# Substitutions in an antibody Fv against a Lactonifactor XRE-family regulator

The starting design is an antibody Fv whose heavy chain (HC) and light chain (LC) loops straddle a short loop and neighbouring helices of its target, a Lactonifactor transcriptional regulator with an XRE-family helix-turn-helix domain. All structures and binding effects here are computational predictions, with no experimental measurements behind them.

Target sequence: MDFQTNLRCLRKAKGLTQQEMADIFNLQRQSYCNYENGHRMPPMDLLVAMADFFSVSLDVLVRGTVALEDQHNPTLPVLTRETIYILTAYQKLPPSTRKELIDYLTFKLERLSD

Starting design: VH: EVQLVESGGGLVQPGGSLRLSCAASGFTLSNNSMSWVRQAPGKGLEWVSVILGSGGIGYADSVKGRFTISRHNSKNTLYLQMNSLRAEDTAVYYCARLNLDDSVWGQGTTVTVSS VL: DIVMTQSPSFLSASVGDRVTITCRASQGIRFFLAWYQQKPGKAPKLLIYAASSLQSGVPSRFSGSGSGTEFTLTISSLQPEDFATYYCQQNYDPLPLTFGQGTKLEIK

The two are predicted to dock like this:
């Protein structure tokens, strides 16, 4: 999901118009509209202000990364598609195979410190 | 070219009224928050009033009930109706668009309230 | 209302000096702070927006820093044209936008 789609979804979830968003950030209406339609990317300080306003991380705002904690379990880290695949695949494995995988991962991690 | 031009200032007696106008060019006034900011002689900048693009309106406590901000969208013009004027309202009045990453100010129009 | 307090109110300095003006907000305003320069008989001129972003055409000797409640305008080496009054302004709450009381920078 791209930035402009994420921004639009977050705005609509708060029930705000584009003009109201422009008012909140002291922007011209067209400047805000250009962020939502993909004609412009906001500067970094404005991106941070938008993330703070929506109470989301920059990662959620910019890349659309969805943390499991935001949906189902707030104690889990922010997860990528790769991480979700790894976790779901691990849950399907028999206990003995899970142990073998953990042992192999542990071995590889110890070798990185060399 | 983006421009704001104020008019309507002048000399008025206490208790009198004036209407200030601010003609905008180069942008659509109703797509923006627009402010009146004043500066008394030798003093600092004082926000007076705002009208948001969405239509929300705010006033400084010192002018609430006496001043009315409005806009005429087809004329692209901002107004400040000032009633029950007092000596302490003597100032240069600026029309301004105060955006996060830019500002546009008029040249100011002088209001003098003197008996 | 968000009260903006500048320090100092008056500053006397010589050409070539490094000067620092501070602005404190009565509550957190994140990055929503602007710095203006005003010369007698002129409208204010925007120097710094979003706390630290330099406006186009403003000399690089001007810089802004800070976030939250504490903000600083720095002029690294004063020039004759920098003697003016400086204002901070918060853009966090548009009802109302508020200004600091100003800092007058005079030649020593």
């Amino acid at each position: 999901m791209d930035f402009q789609t994420n921004l639009r979804c977050l705005r609509k979830a708060k029930g705000l118009t584009q003009q109201e968003m422009a008012d909140i950030f002291n922007l011209q209406r067209q400047s805000y509209c250009n962020y939502e339609n993909g004609h412009r990317m906001p500067p970094m300080d404005l991106l941070v202000a938008m993330a703070d306003f929506f109470s989301v991380s920059l990662d959620v705002l910019v890349r659309g990364t969805v943390a499991l904690e935001d949906q189902h379990n707030p104690t889990l880290p922010v997860l990528t598609r790769e991480t979700i695949y790894i976790l779901t695949a691990y849950q399907k494995l028999p206990p003995s195979t899970r142990k073998e995988l953990i042992d192999y991962l542990t071995f590889k991690l110890e070798r990185l410190s060399d | 070219e983006v421009q704001l031009v104020e008019s309507g200032g002048g000399l008025v007696q206490p208790g009198g009224s004036l209407r200030l106008s601010c003609a905008a060019s180069g942008f659509t006034l109703s797509n923006n928050s627009m402010s009146w900011v004043r500066q008394a002689p030798g003093k600092g900048l004082e926000w007076v009033s705002v009208i948001l693009g969405s239509g929300g309106i705010g006033y400084a406590d010192s002018v609430k009930g006496r001043f009315t901000i409005s806009r005429h969208n087809s004329k692209n013009t901002l107004y400040l109706q000032m009633n029950s004027l007092r000596a302490e309202d003597t100032a240069v009045y600026y029309c301004a668009r105060l955006n996060l990453d830019d500002s546009v100010w008029g040249q100011g129009t002088t209001v003098t309230v003197s008996s | 209302d968000i009260v903006m307090t500048q320090s100092p109110s008056f500053l006397s300095a010589s050409v070539g000096d490094r000067v620092t003006i501070t602005c404190r907000a009565s509550q957190g305003i994140r990055f929503f702070l602007a710095w203006y320069q005003q010369k007698p008989g002129k409208a204010p001129k925007l120097l710094i927006y979003a706390a630290s972003s330099l406006q186009s055409g403003v000399p690089s000797r001007f810089s802004g820093s800070g976030s939250g409640t504490e903000f600083t305008l720095t002029i690294s080496s004063l020039q004759p044209e920098d003697f003016a009054t400086y204002y901070c302004q918060q853009n966090y709450d548009p009802l109302p936008l508020t200004f600091g009381q100003g800092t007058k920078l005079e030649i020593k």

Numbering runs sequentially along each chain, and residues without an HC or LC label belong to the target. HC Leu100 and LC Asn91 hydrogen-bond to Asn26 in the target loop. On one side, HC Ser54 hydrogen-bonds to helical Asp23; on the other, LC Arg30 forms a salt bridge with Asp52. Each round modifies the incumbent, the best design so far.

## Round 1: LC N91L/D93N

In CDR-L3, LC Asn91 makes a backbone hydrogen bond to Asn26, while LC Asp93 has no steady contact. Next to the incumbent, this variant is predicted to bind better, and it takes over. LC Leu91 keeps the bond and adds packing against Asn26; LC Asn93 stays free. The packing may help, as may removing a negative charge, but the effects cannot be separated.

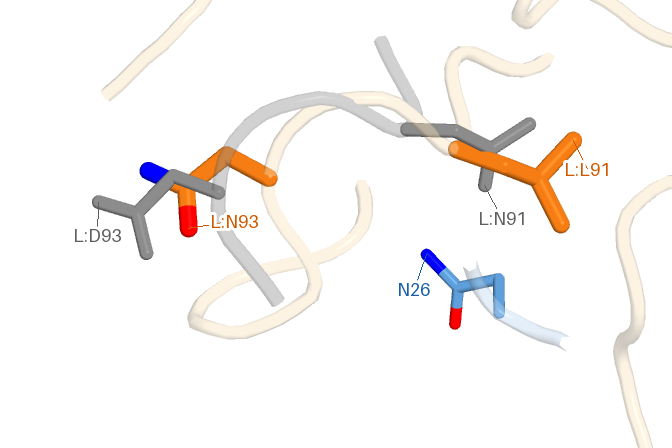
LC N91L/D93N near Asn26, with old side chains gray, new ones orange and target residues blue. Only one of the repeated predictions is pictured each time, with dashes for its possible hydrogen bonds; the text follows the consensus of the predictions, so the two can differ.

## Round 2: HC R97Y/N99D

In CDR-H3, HC Arg97 hydrogen-bonds to and packs against Gln28, and HC Asn99 grazes Asn26, Leu27 and Gln28. Predicted binding after R97Y/N99D is far weaker, with no reliable pose. Losing a flexible, positive hydrogen-bond donor while adding an acid may suit this polar loop poorly.

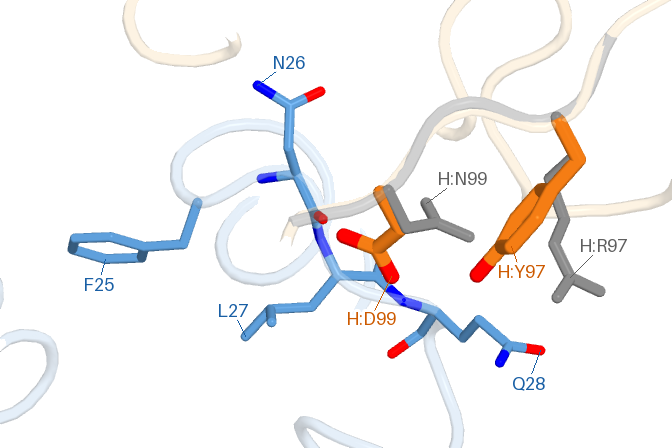
HC R97Y/N99D overlaid on the earlier pose, beside Phe25 through Gln28.

## Round 3: HC L52M and LC F32Y

HC Leu52 brushes Asp23, and LC Phe32 in CDR-L1 packs against Phe25 and Ala49. By the model's reckoning, the variant is a weaker binder than the incumbent. HC Met52 still brushes Asp23, but LC Tyr32 only skims Phe25, Asn26, Leu46 and Ala49. Its hydroxyl may fit this largely nonpolar patch badly, though the methionine could contribute.

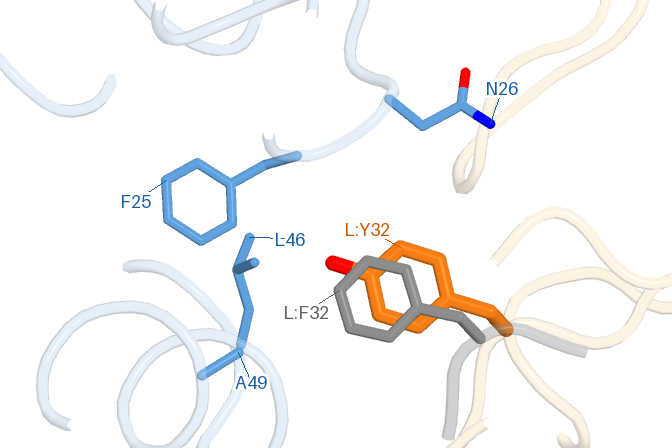
LC F32Y with Phe25, Asn26, Leu46 and Ala49.

## Round 4: HC S33D/L52I

HC Ser33 in CDR-H1 hydrogen-bonds to Asp23, which HC Leu52 touches lightly. With S33D/L52I, modelled binding gets much worse, and no dependable pose emerges. An aspartate facing Asp23 probably trades a hydrogen bond for repulsion, although the isoleucine is not tested alone.

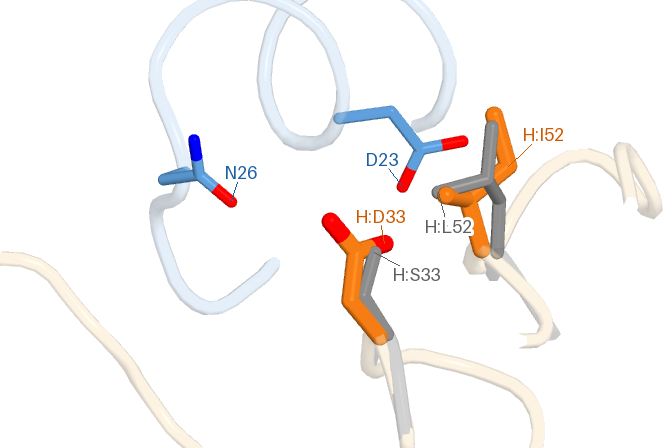
HC S33D/L52I overlaid on the earlier pose, near Asp23 and Asn26.

## Round 5: HC R97P and LC F32L

HC Arg97 engages Gln28, and LC Phe32 rests on Phe25 and Ala49. Against the incumbent, this variant is expected to bind far worse, and it cannot be placed with confidence. Proline cannot donate a hydrogen bond and leucine offers less surface than a ring, so either could be responsible.

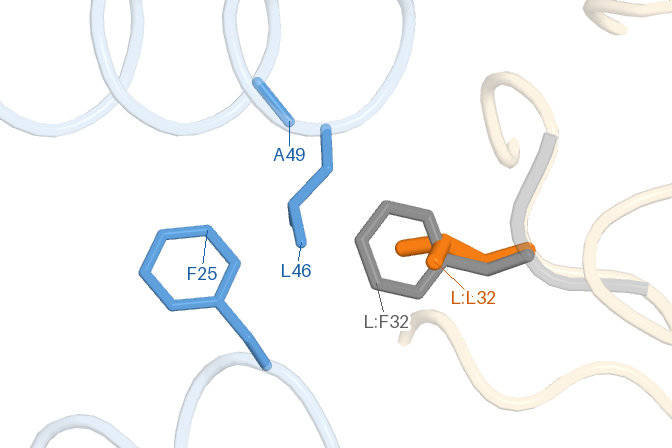
LC F32L overlaid on the earlier pose, with Phe25, Leu46 and Ala49.

## Round 6: HC S54K/L100T

HC Ser54 in CDR-H2 bonds to Asp23 through backbone and side chain. HC Leu100 pairs backbones with Asn26 and packs against Leu27. Computed binding after S54K/L100T is much weaker, and the pose is uncertain. Lysine may be too long to replace serine despite its complementary charge, and threonine offers Leu27 less nonpolar surface.

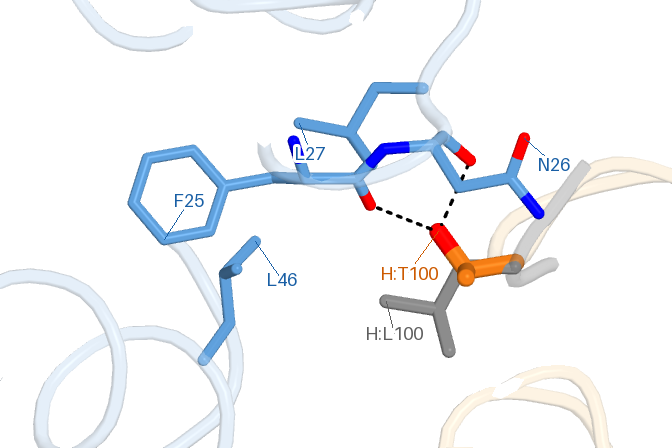
HC L100T with Phe25, Asn26, Leu27 and Leu46.

## Round 7: LC L91F

LC Leu91 packs against Asn26 and bonds to it through the backbone. The model rates L91F a weaker binder than the incumbent. LC Phe91 keeps both interactions, so the contacts do not explain the drop.

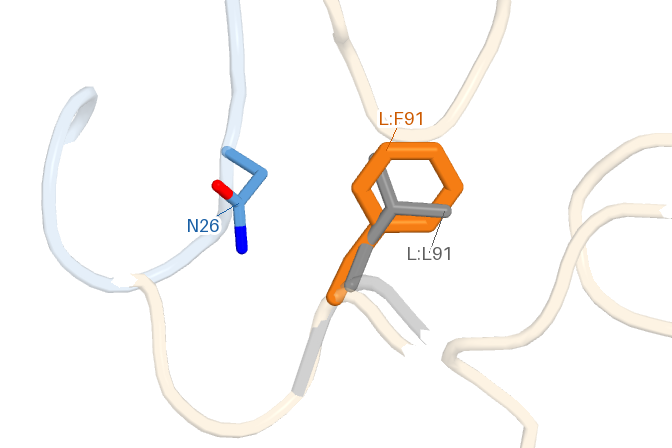
LC L91F beside Asn26.

## Round 8: HC N31D

HC Asn31 makes backbone hydrogen bonds with Gln19 and Arg29 and packs against the latter. With N31D, predicted binding stays about where it was, and the incumbent remains. HC Asp31 keeps these contacts without forming a salt bridge to Arg29, suggesting that this position works mainly through its backbone.

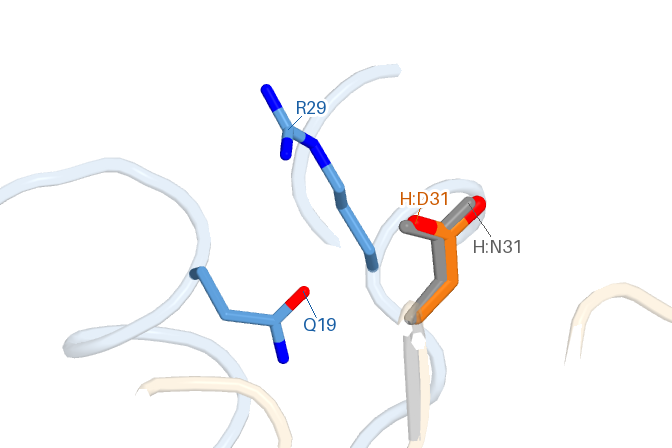
HC N31D with Gln19 and Arg29.

## Round 9: HC N99T/L100H

HC Asn99 skims the target loop, while HC Leu100 bonds to the Asn26 backbone and leans on Leu27. Next to the incumbent, this variant is predicted to bind worse. HC Thr99 remains a glancing contact, and HC His100 keeps the bond but packs against Asn26 instead. LC Arg30 and LC Phe32 lose packing on Ala49 and Phe25, respectively, suggesting a disturbance that reaches the light chain.

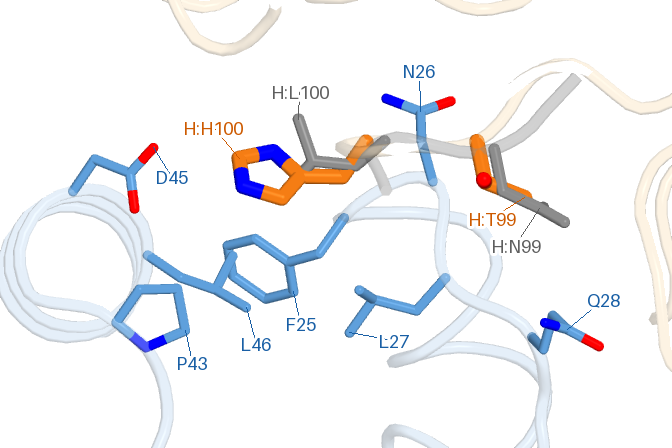
HC N99T/L100H with Phe25 through Gln28, Pro43, Asp45 and Leu46.

## Round 10: LC R30E

LC Arg30 packs against Ala49 and Asp52 and forms a salt bridge with the latter. Modelled binding after R30E is far weaker. LC Glu30 sits near the like-charged Asp52 and pairs with Arg81, while LC Phe32 and LC Tyr92 also gain packing there. These contacts apparently cannot make up for turning attraction to Asp52 into repulsion.

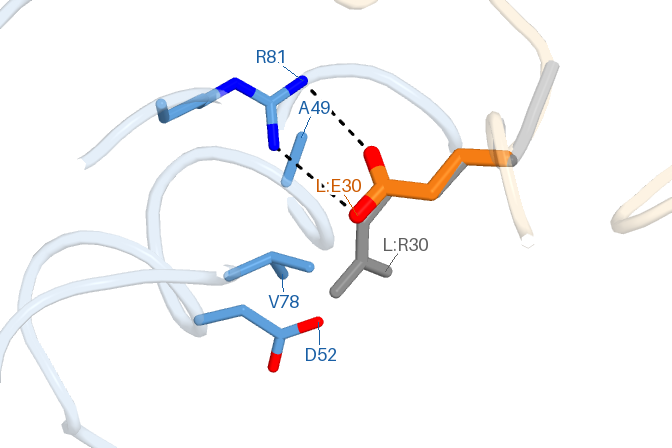
LC R30E with Ala49, Asp52, Val78 and Arg81, the old binder overlaid on the new pose.

## Round 11: HC D101S

HC Asp101 in CDR-H3 makes only faint contact with Ser31. By the model's reckoning, D101S is a much weaker binder than the incumbent, with no trustworthy pose. So light a contact hardly explains this; the aspartate may support the shape of CDR-H3 or attract nearby Arg40.

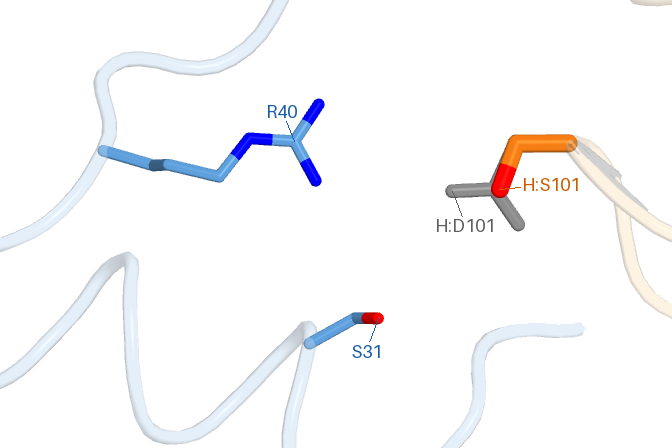
HC D101S overlaid on the earlier pose, with Ser31 and Arg40.

## Round 12: HC N99Y and LC P94W

HC Asn99 grazes the target loop, and LC Pro94 brushes Asp23 and Asn26. With this pair, computed binding gets much worse. HC Tyr99 packs against Leu27 and Gln28, and LC Trp94 bonds to the Asp23 backbone and packs against Asn26. However, HC Asn31 loses its hold on Gln19 and Arg29, so the added bulk may displace CDR-H1.

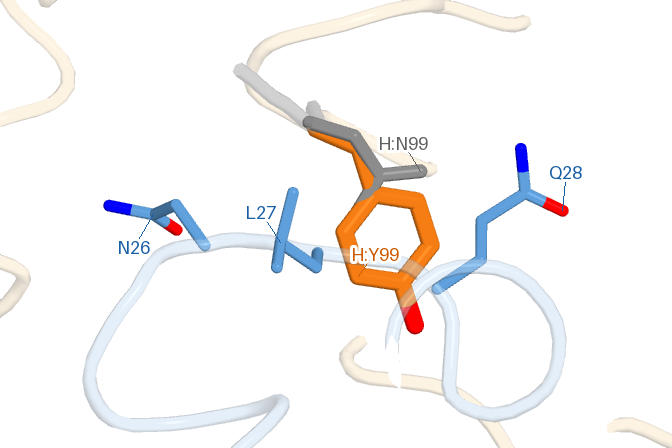
HC N99Y with Asn26, Leu27 and Gln28.

## Round 13: LC F32W

LC Phe32 lies against Phe25 and Ala49. Compared with the incumbent, F32W is predicted to bind better, and it is carried forward. LC Trp32 keeps that packing, reaches Leu46 and hydrogen-bonds to the Phe25 backbone. Indole likely suits the site by combining a broad nonpolar face with a well-placed donor.

HC Asn99 also engages the target loop more closely, including a bond to Asn26. Meanwhile, HC Asn31 loses its backbone bond with Arg29, and packing lapses between LC Arg30 and Asp52 and between LC Leu91 and Asn26.

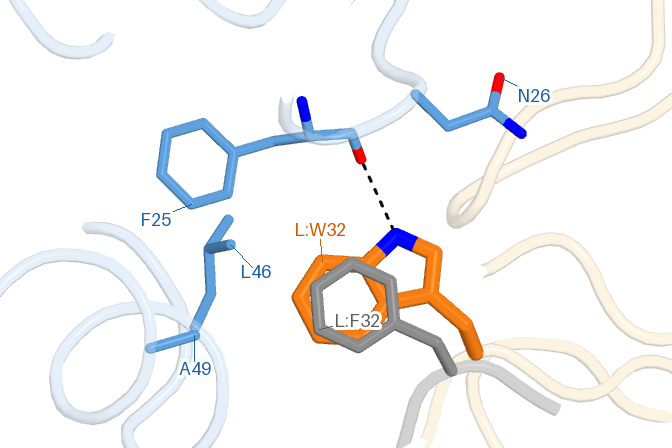
LC F32W with Phe25, Asn26, Leu46 and Ala49.

## Round 14: HC S30G and LC F31I

HC Ser30 brushes Gln19, and LC Phe31 packs against Asp45 and Leu46. Expected binding after these substitutions is far weaker, and no convincing pose is found. Isoleucine may cover that helix less well than a flat ring, while glycine may loosen CDR-H1.

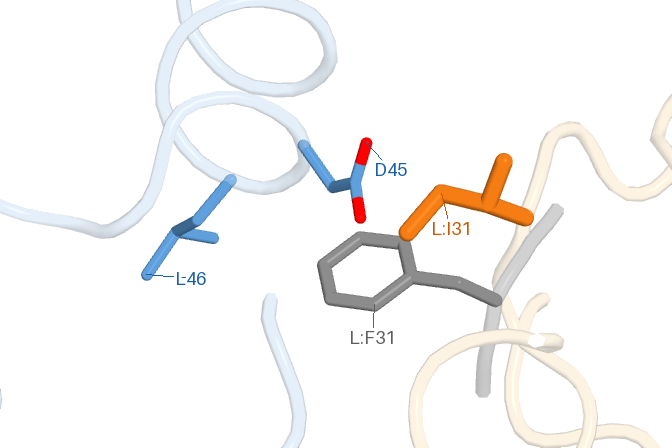
LC F31I with Asp45 and Leu46.

## Round 15: HC L98V/L100Y

HC Leu98 grazes Asn26, and HC Leu100 bonds to its backbone while packing against Leu27. The model rates this variant a far weaker binder than the incumbent. HC Val98 has no steady contact, and HC Tyr100 keeps the bond but trades Leu27 for Asn26, Pro43 and Leu46. Contacts appear in CDR-H1 and at LC Trp32, but HC Asn99 loses its grip, suggesting that CDR-H3 sits less well.

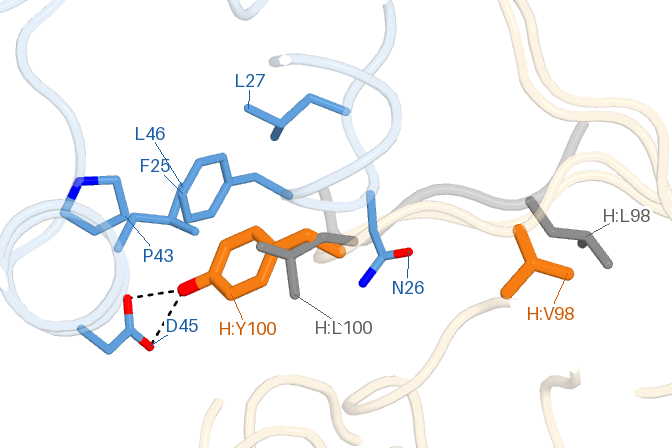
HC L98V/L100Y with Phe25 through Leu27, Pro43, Asp45 and Leu46.

## Round 16: HC S30N/L100I

HC Ser30 lightly touches Gln19, while HC Leu100 holds Asn26 and Leu27. With S30N/L100I, predicted binding gets much worse. HC Asn30 makes no steady contact, and HC Ile100 retains leucine's interactions. The contacts leave so large a drop unexplained, though branching close to the backbone could strain CDR-H3.

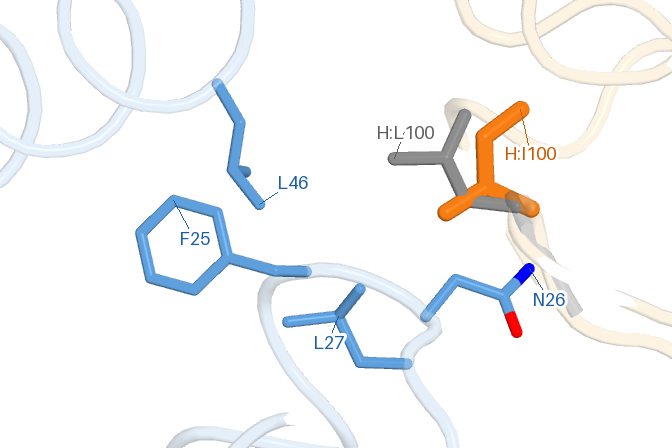
HC L100I with Phe25, Asn26, Leu27 and Leu46.

## Round 17: HC R97K and LC P96S

HC Arg97 bonds to and packs against Gln28, whereas LC Pro96 has no steady contact. Next to the incumbent, this variant is predicted to bind better, and it takes its place. HC Lys97 keeps the bond without the packing, and LC Ser96 stays clear of the target. HC Leu52 now packs against Asp23, while HC Asn99 loses its bond to Asn26. The loops may settle more comfortably, but neither substitution can be credited alone.

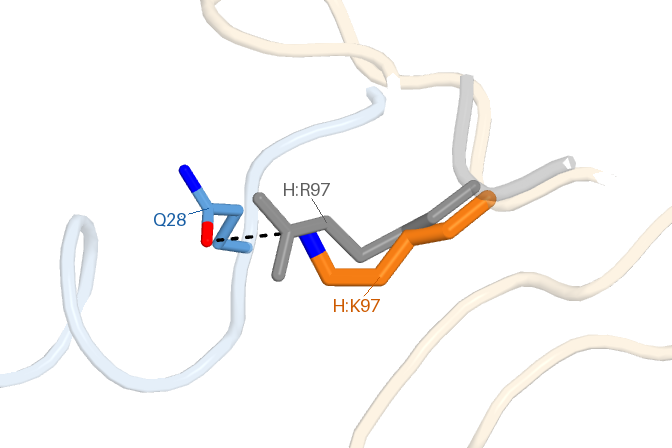
HC R97K beside Gln28.

## Round 18: HC S30T

HC Ser30 sits at the rim, just touching Gln19. Modelled binding after S30T is about the same, so the incumbent stays. HC Thr30 has no steady contact and HC Asn31 loses its bond to Gln19, suggesting that this edge contributes little.

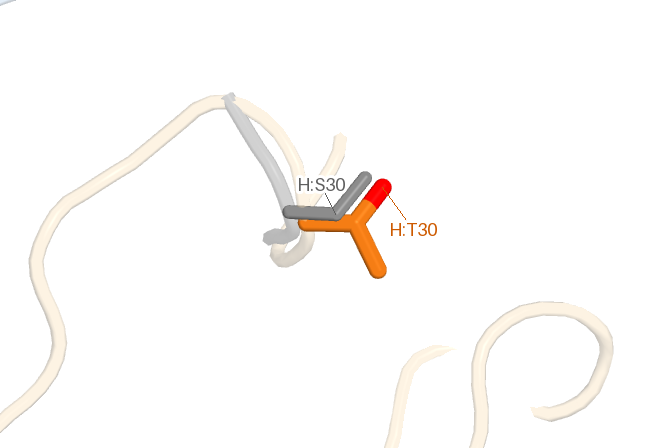
HC S30T, with no target residue close enough to draw.

## Final design

The best design comes from round 17 and carries HC R97K and LC F32W/N91L/D93N/P96S. It is predicted to bind far better than the start, with a confidently modelled interface.

Final sequence: VH: EVQLVESGGGLVQPGGSLRLSCAASGFTLSNNSMSWVRQAPGKGLEWVSVILGSGGIGYADSVKGRFTISRHNSKNTLYLQMNSLRAEDTAVYYCAKLNLDDSVWGQGTTVTVSS VL: DIVMTQSPSFLSASVGDRVTITCRASQGIRFWLAWYQQKPGKAPKLLIYAASSLQSGVPSRFSGSGSGTEFTLTISSLQPEDFATYYCQQLYNPLSLTFGQGTKLEIK

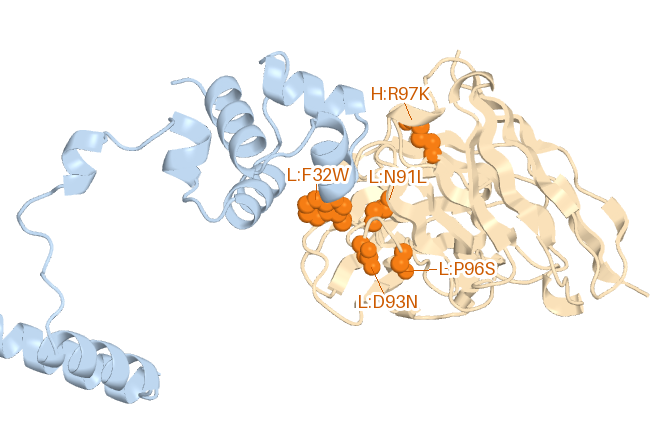
The final complex, with the target pale blue, the binder pale orange and side chains that differ from the start as orange spheres.

## What this target wants

At the central target loop, the predictions favor backbone hydrogen bonds to Asn26 from leucines at HC 100 and LC 91, and a flexible, positive donor at HC 97 for Gln28. Every replacement of HC Leu100 fares worse, though always alongside another substitution.

On the helices, they favor tryptophan at LC 32 against Phe25, Leu46 and Ala49, an aromatic ring at LC 31 over Asp45 and Leu46, and arginine at LC 30 for Asp52. Asp23 appears best served by small serines at HC 33 and HC 54. HC Asp101, which bonds to Ser31 in the final model, is worth keeping, while HC 30 and HC 31 tolerate some conservative changes.

The predictions argue against acids facing Asp23 or Asp52, phenylalanine at LC 91, and bulky additions around the central loop that gain local contacts at the expense of neighbouring ones.